The target is an ArsR family transcriptional regulator.

Target sequence: MHKIEIVKKDGKKVTYDLTPSAKVAFEAEFKTGWRKRLGELQMESDLWWFAWRLEKDAGKTDLAFGDEYINQYSDVDLVYDSKNG

Starting minibinder, 94 residues: MSREERIRRIREILRRLEEQIRYYKRELLEAARAASYRSRKFSKHVIASLDNGSPAAPPYFADDDYMFFLAFKFYRNLRKYRRKEAELEAVEAQ

Here is the predicted structure of the unmutated complex.
């Protein structure tokens, strides 16, 4: 399954499942399919939007999406967990 | 930091990105070939796109999560490579 990996400033990593809820919220926000948008545009801000939304849904942040949220971290990436499919 | 040290660091990043680009291209080509026995539409698009070596708009991968992931990582690393390559050219032109 797809996951979002966030790298903290100290190098430690946090991983969140890319949930159906986050995908639907993304599609409502950007008015297009999440795979189509990620694949065609390759925007870093889209990966950060997913990270922010997943942390918001988990109660890990009260910040609005934007530079203040993003600047807490050093990197973001899409990862795939193929174990058990 | 010296100009030479910055050039050396950029070149190391380019080398690592090149390794990642090759890895995801190989994995995507293997996945696409296996899929040719199950879905000719997506296999033909993936193989043709990768064989061109062109960053022309990649084909939309409908429902295969793993092939989407591999294609996304290939193009993401290629874009990072192109940006770092431009950075190197700018530093060398100073």
């Amino acid at each position: 399954m797809h996951k979002i990996e966030i790298v903290k400033k100290d190098g430690k990593k946090v991983t969140y499942d890319l949930t159906p809820s986050a995908k639907v919220a993304f599609e409502a926000e950007f008015k297009t399919g999440w795979r189509k948008r990620l694949g065609e545009l390759q925007m870093e801000s889209d990966l950060w939007w997913f990270a922010w939304r997943l942390e918001k849904d988990a109660g890990k942040t009260d910040l609005a999406f934007g530079d203040e949220y993003i600047n807490q971290y050093s990197d973001v990436d899409l990862v795939y967990d193929s174990k058990n499919g | 930091m010296s100009r030479e040290e910055r050039i050396r660091r950029i070149r190391e990043i380019l080398r690592r990105l090149e390794e990642q680009i090759r890895y995801y291209k190989r994995e995507l080509l293997e996945a696409a070939r296996a899929a040719s026995y199950r879905s000719r539409k997506f296999s033909k698009h993936v193989i043709a796109s990768l064989d061109n070596g062109s960053p022309a708009a990649p084909p939309y991968f409908a429902d295969d999560d793993y092939m989407f992931f591999l294609a996304f990582k290939f193009y993401r690393n290629l874009r990072k490579y192109r940006r770092k390559e431009a950075e190197l050219e700018a530093v060398e032109a100073q």

Every structure and outcome described here comes from computation, not from measurement at the bench.

## Trial 1: Y66N/F68Y

The starting design serves as the template, the best design so far, on which swaps are made and against which they are judged. Its fourth helix lays Y66 against target Y80, and F68 against target W34 and R35. The calculation is essentially indifferent to Y66N/F68Y, so the template stays. N66 still meets Y80, while Y68 keeps the old ring's partners and hydrogen-bonds to the target backbone at R35 and G39. Those bonds may only repay the cost of taking the hydroxyl out of water.

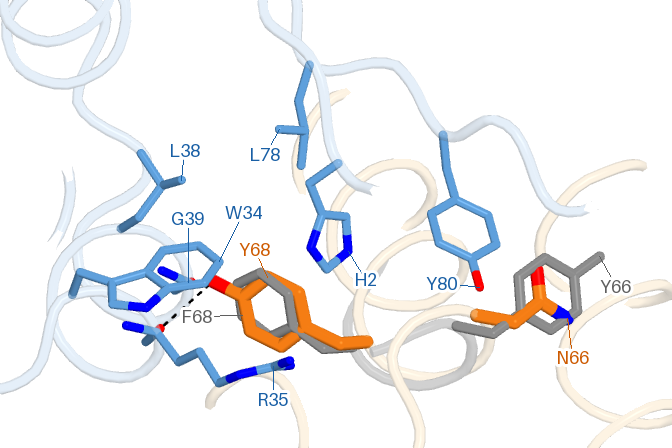
Y66N/F68Y near target W34, R35, G39 and Y80, with old side chains gray, new ones orange and target residues blue. In every panel, a dashed line is a polar contact in that particular model; the text counts only contacts that most of the models share.

## Trial 2: F68I/F72Y

Binder F68 rests on target W34 and R35, and a helical turn away F72 sits among target L38, Q42, L47 and L78. F68I/F72Y is strongly disfavored. I68 loses W34, Y72 loses L38, and the backbone hydrogen bond from binder A62 to R35 disappears. Isoleucine may lack the necessary reach, and a hydroxyl may be unwelcome among leucines, but their effects cannot be separated.

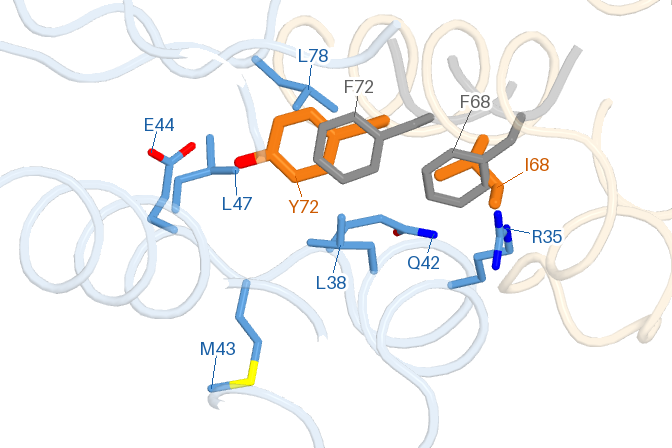
F68I/F72Y with target R35, L38, Q42, L47 and L78.

## Trial 3: P58L/R79Q

P58, in the binder's third helix, only grazes target G39, while binder R79 lies against target Q42. The calculation favors P58L/R79Q, and this variant becomes the template. L58 settles against target G39 and E40, Q79 just brushes target L41 and Q42, and binder Y60 leaves target K36. Fuller packing by leucine is a plausible source of the gain, although removing the charge at 79 could also contribute.

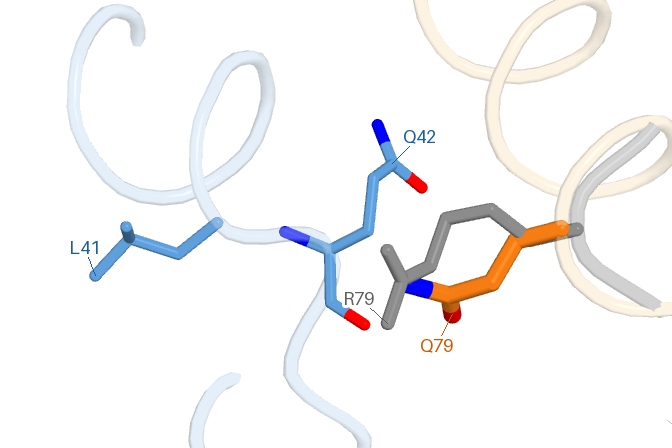
R79Q beside target L41 and Q42.

## Trial 4: Y66W/F69I

Both binder rings face a target strand, Y66 touching Y80 and F69 spanning L78, V79 and Y80. Y66W/F69I is disfavored. The new residues keep these partners, and I69 also reaches target H2, so the contacts alone do not explain the result. Perhaps a branched side chain fits the strand less closely than a flat ring, or tryptophan is too bulky at 66.

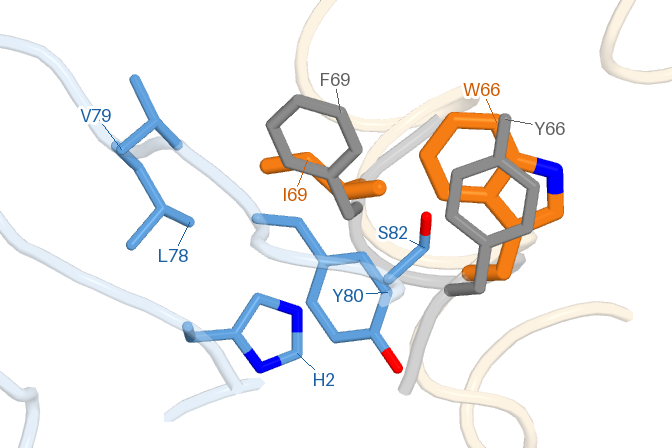
Y66W/F69I with target H2, L78, V79 and Y80.

## Trial 5: L58I/F69V

In the template, L58 covers target G39 and E40, and F69 lies along target L78 to Y80. The calculation comes down heavily against L58I/F69V. I58 retains only G39, and V69 picks up target H2 but gives up V79. Both new side chains branch close to the backbone, which probably limits how far they can spread over the target.

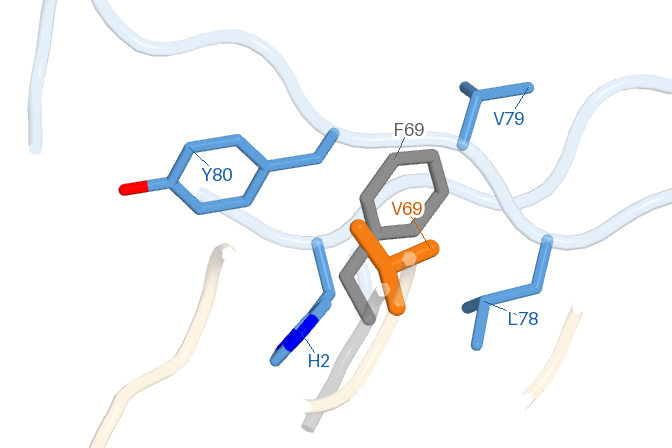
F69V opposite target H2, L78, V79 and Y80.

## Trial 6: D65N/F68E

Binder D65 forms a salt bridge with target R35 and holds target H2 through packing and a backbone hydrogen bond. Nearby, binder F68 touches target W34, R35 and G39. D65N/F68E is disfavored by a wide margin. The variant cannot be placed reliably on the target, so its contacts are unknown. Neutralizing the partner of R35 while putting a charge in a ring's place is likely to be costly.

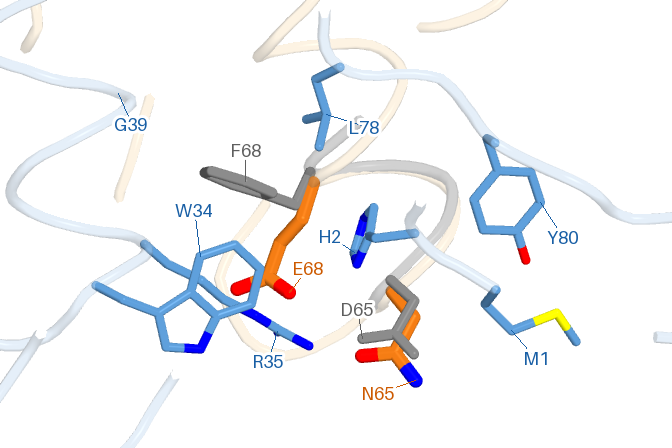
D65N/F68E, laid onto the template's pose, near target H2, W34, R35 and G39.

## Trial 7: L58F/D63E

Binder L58 contacts target G39 and E40, whereas the binder's loop residue D63 hardly reaches target R35. L58F/D63E is neither favored nor disfavored, and the template is kept. F58 touches G39 alone, E63 stays at the margin, and binder F68 gains target H2. Position 58 seems able to accept another large hydrophobic residue, even without the E40 contact.

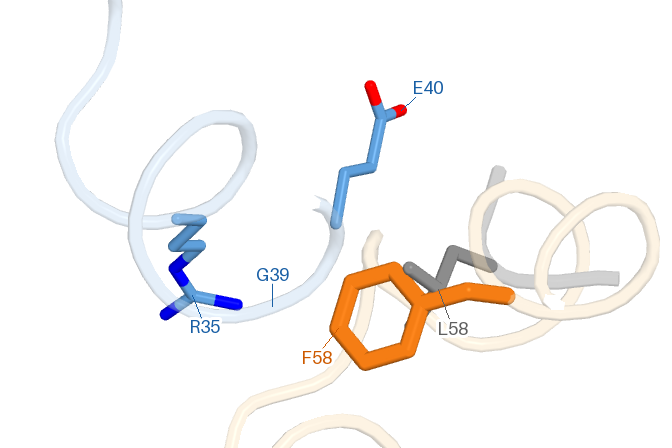
L58F near target R35, G39 and E40.

## Trial 8: D65H/K73N

These positions supply salt bridges, binder D65 to target R35 and binder K73 to target D77. The calculation strongly disfavors D65H/K73N. H65 still holds target H2 but offers R35 only a hydrogen bond, and N73 bonds to the backbone of target L78. Binder L58 and Y75 also slip off target E40 and Q42, respectively. Neutral hydrogen bonds appear to be a poor exchange for paired charges here.

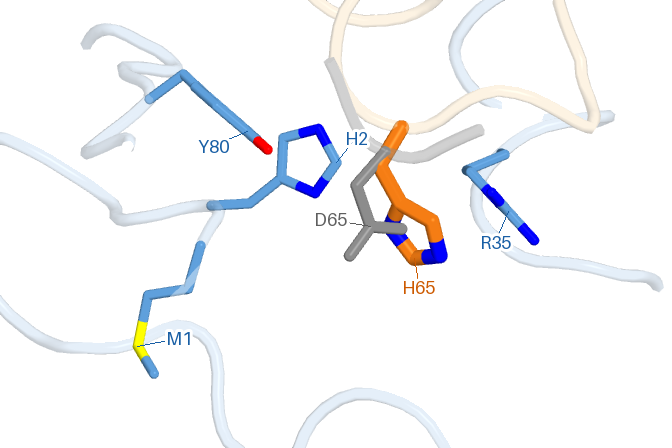
D65H with target M1, H2, R35 and Y80.

## Trial 9: F69L/Q79F

The template's F69 covers target L78, V79 and Y80, and its Q79 skims target L41 and Q42. F69L/Q79F proves heavily disfavored. L69 keeps the strand contacts and adds target H2, while F79 leans on Q42 and binder Y75 loses it. Little in these contacts accounts for so large a drop, though leucine may be unable to reproduce the flat face of phenylalanine.

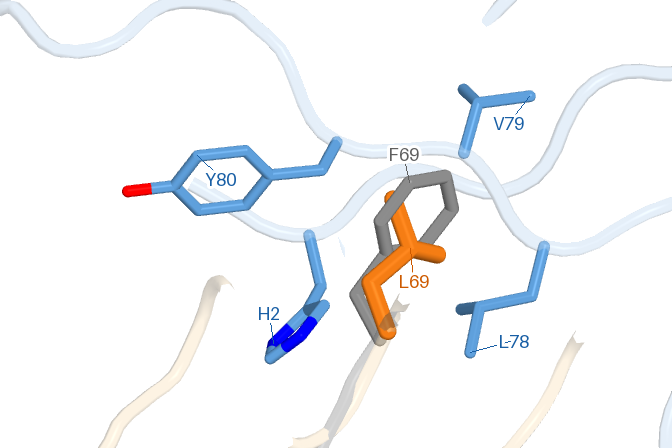
F69L against target H2, L78, V79 and Y80.

## Trial 10: F68W/Q79V

Binder F68 lies on W34, R35 and G39 of a target helix, and binder Q79 has only glancing contact with target L41 and Q42. F68W/Q79V is favored by the calculation, and both swaps enter the template. W68 keeps W34 and R35 and trades G39 for target H2, L38 and L78. V79 rests on Q42, and binder K73 adds a hydrogen bond to the L78 backbone. The larger indole probably helps by spanning the target's helix and strands, though its share cannot be separated from valine's.

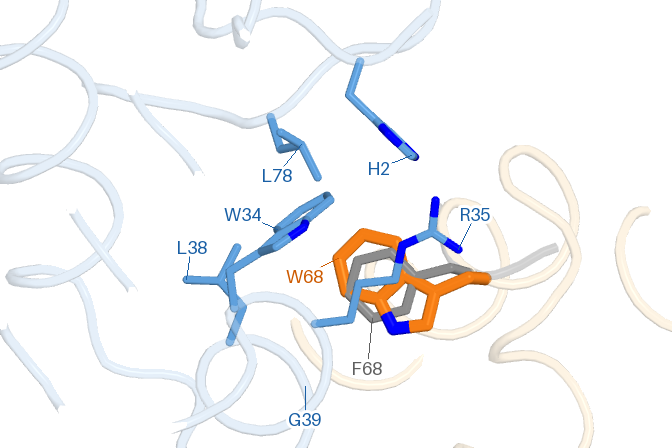
F68W among target H2, W34, R35, L38 and L78.

## Trial 11: A62G/F69M

Binder A62 makes a backbone hydrogen bond to target R35, and binder F69 now touches target H2 as well as L78, V79 and Y80. A62G/F69M is sharply disfavored. G62 preserves the hydrogen bond, but M69 holds only H2 and Y80. Thinner coverage of the strand is a likely cause, and glycine may also loosen the binder's third helix.

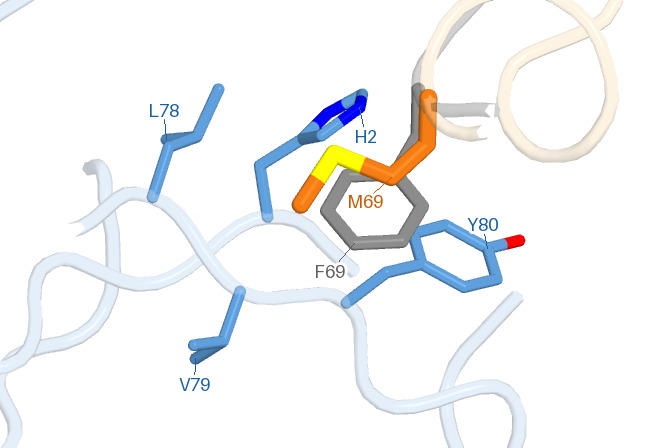
F69M facing target H2, L78, V79 and Y80.

## Trial 12: W68E/F69L

Together, binder W68 and F69 cover a patch running from target W34, R35 and L38 across to H2 and L78 through Y80. The calculation weighs strongly against W68E/F69L. No dependable arrangement of the complex emerges, as in the earlier trial with glutamate at 68. Since L69 allows a defined pose in trial 9, suspicion falls mainly on the carboxylate, which would be costly to bury among nonpolar groups.

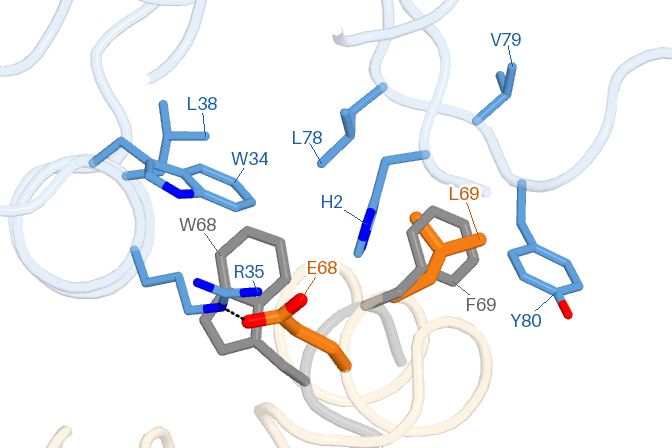
W68E/F69L with target H2, W34, R35, L38, L78 and Y80.

## Trial 13: F72S/R76K

Binder F72 nestles among target L38, Q42, L47 and L78. Binder R76 forms salt bridges with target E44 and D77, plus backbone hydrogen bonds with target Q42 and V76. F72S/R76K is greatly disfavored. S72 hydrogen-bonds to Q42 but leaves the leucines, and K76 keeps the salt bridges without the backbone bonds. Preserving charge seems insufficient when both the ring and arginine's wider bonding are lost.

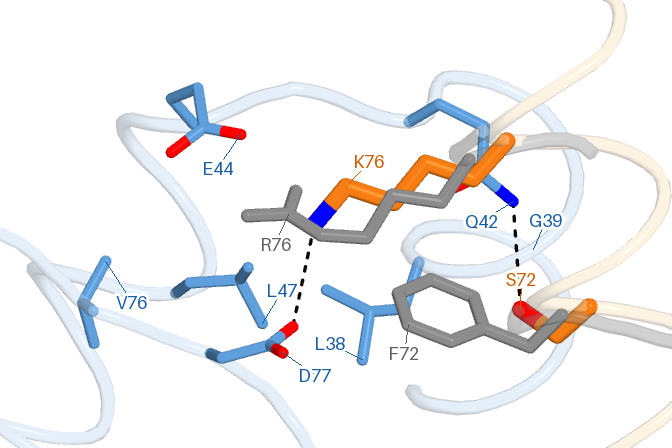
F72S/R76K near target L38, Q42, E44, L47, V76 and D77.

## Trial 14: L58G/F61Y

On the binder's third helix, L58 touches target G39 and F61 lies just within reach of target R35. The calculation disfavors L58G/F61Y. G58 has no lasting contact with the target and Y61 remains peripheral, although binder W68 gains a hydrogen bond to the R35 backbone. The loss may reflect the missing leucine surface or the flexibility of glycine.

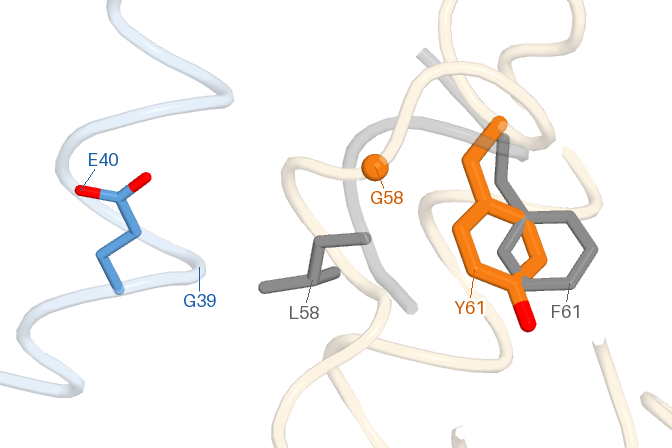
L58G/F61Y beside target G39 and E40.

## Trial 15: Y66W/K80D

Binder Y66 rests against target Y80, and binder K80 makes only faint contact with target E44. Y66W/K80D comes out disfavored. W66 still meets target Y80, binder D80 finds no steady partner, and binder K73 loses its bond to the backbone of target L78. Aspartate may be repelled by E44, but Y66W also appears in the disfavored trial 4, so either swap could be responsible.

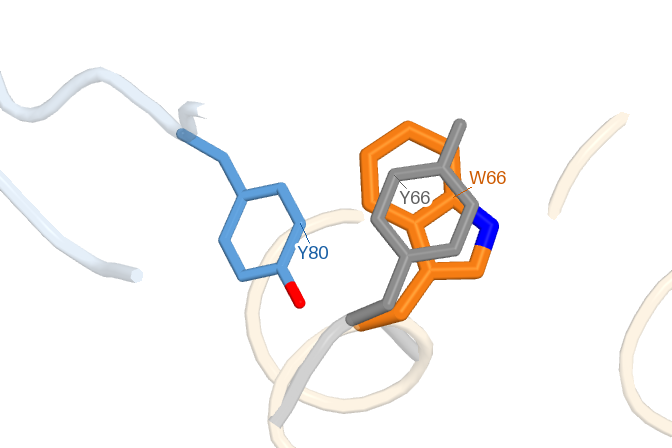
Y66W next to target Y80.

## Trial 16: F72I/R76M

The template's F72 contacts target L38, Q42, L47 and L78, while its R76 pairs with target E44 and D77. F72I/R76M is disfavored by the calculation. I72 reaches only L38, and M76 exchanges the polar network for packing against Q42 and L47. The setback is smaller than with F72S/R76K despite the lost salt bridges, which suggests that nonpolar coverage matters especially in this region.

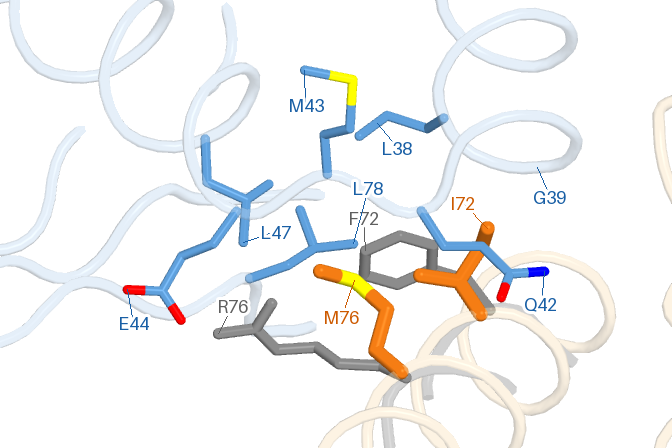
F72I/R76M with target L38, Q42, E44, L47 and L78.

## Trial 17: D65Y/F69L

Binder D65 holds target H2 and pairs with target R35, and binder F69 covers H2 and target L78 through Y80. The calculation disfavors D65Y/F69L severely. Y65 keeps H2 and lies against R35 and Y80 but cannot form the salt bridge. L69 retains the ring's partners, while binder W68 loses target L38. Extra packing apparently fails to make up for the missing charge at 65, the missing ring at 69, or both.

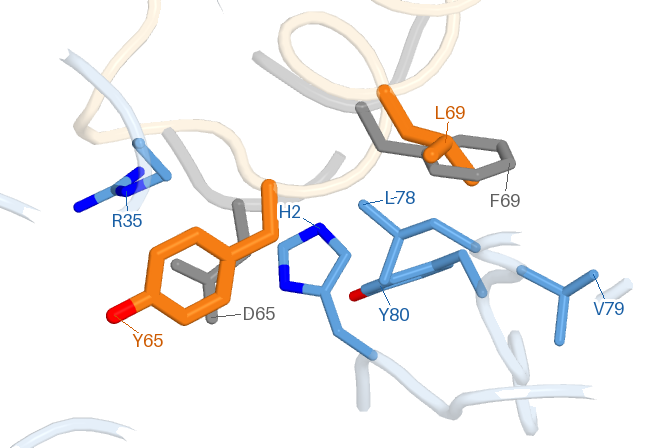
D65Y/F69L near target H2, R35, L78, V79 and Y80.

## What the target asks of a binder

The best design overall is the template from trial 10, carrying P58L/F68W/R79V, with position 79 having passed through glutamine. It is favored over the starting design, and its interface is predicted with confidence.

Final sequence: MSREERIRRIREILRRLEEQIRYYKRELLEAARAASYRSRKFSKHVIASLDNGSPAALPYFADDDYMWFLAFKFYRNLVKYRRKEAELEAVEAQ

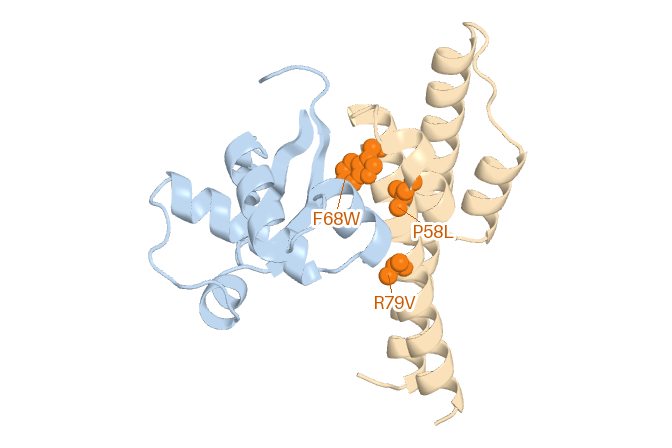
The whole final complex, with the target pale blue, the binder pale orange and side chains that differ from the start as orange spheres.

The predictions favor an aromatic core on the binder's fourth helix: tryptophan at 68 reaching from target W34 and L38 to H2 and L78, phenylalanine at 69 along target L78 to Y80, and phenylalanine at 72 among the target's leucines. Around it they favor complementary charges, with binder D65 facing target R35, binder K73 facing target D77, and binder R76 engaging target E44 and D77. The binder's rim seems more tolerant. Leucine or phenylalanine suits 58, valine suits 79, and tyrosine or asparagine serves at 66.

Because the swaps come in pairs, each single-position preference is an inference. Taken together, the predictions argue against replacing the binder's core rings with aliphatic or small polar residues, placing glutamate at 68, and removing the salt bridges. More tentatively, they discourage glycine at 58 or 62, tryptophan at 66 and aspartate at 80.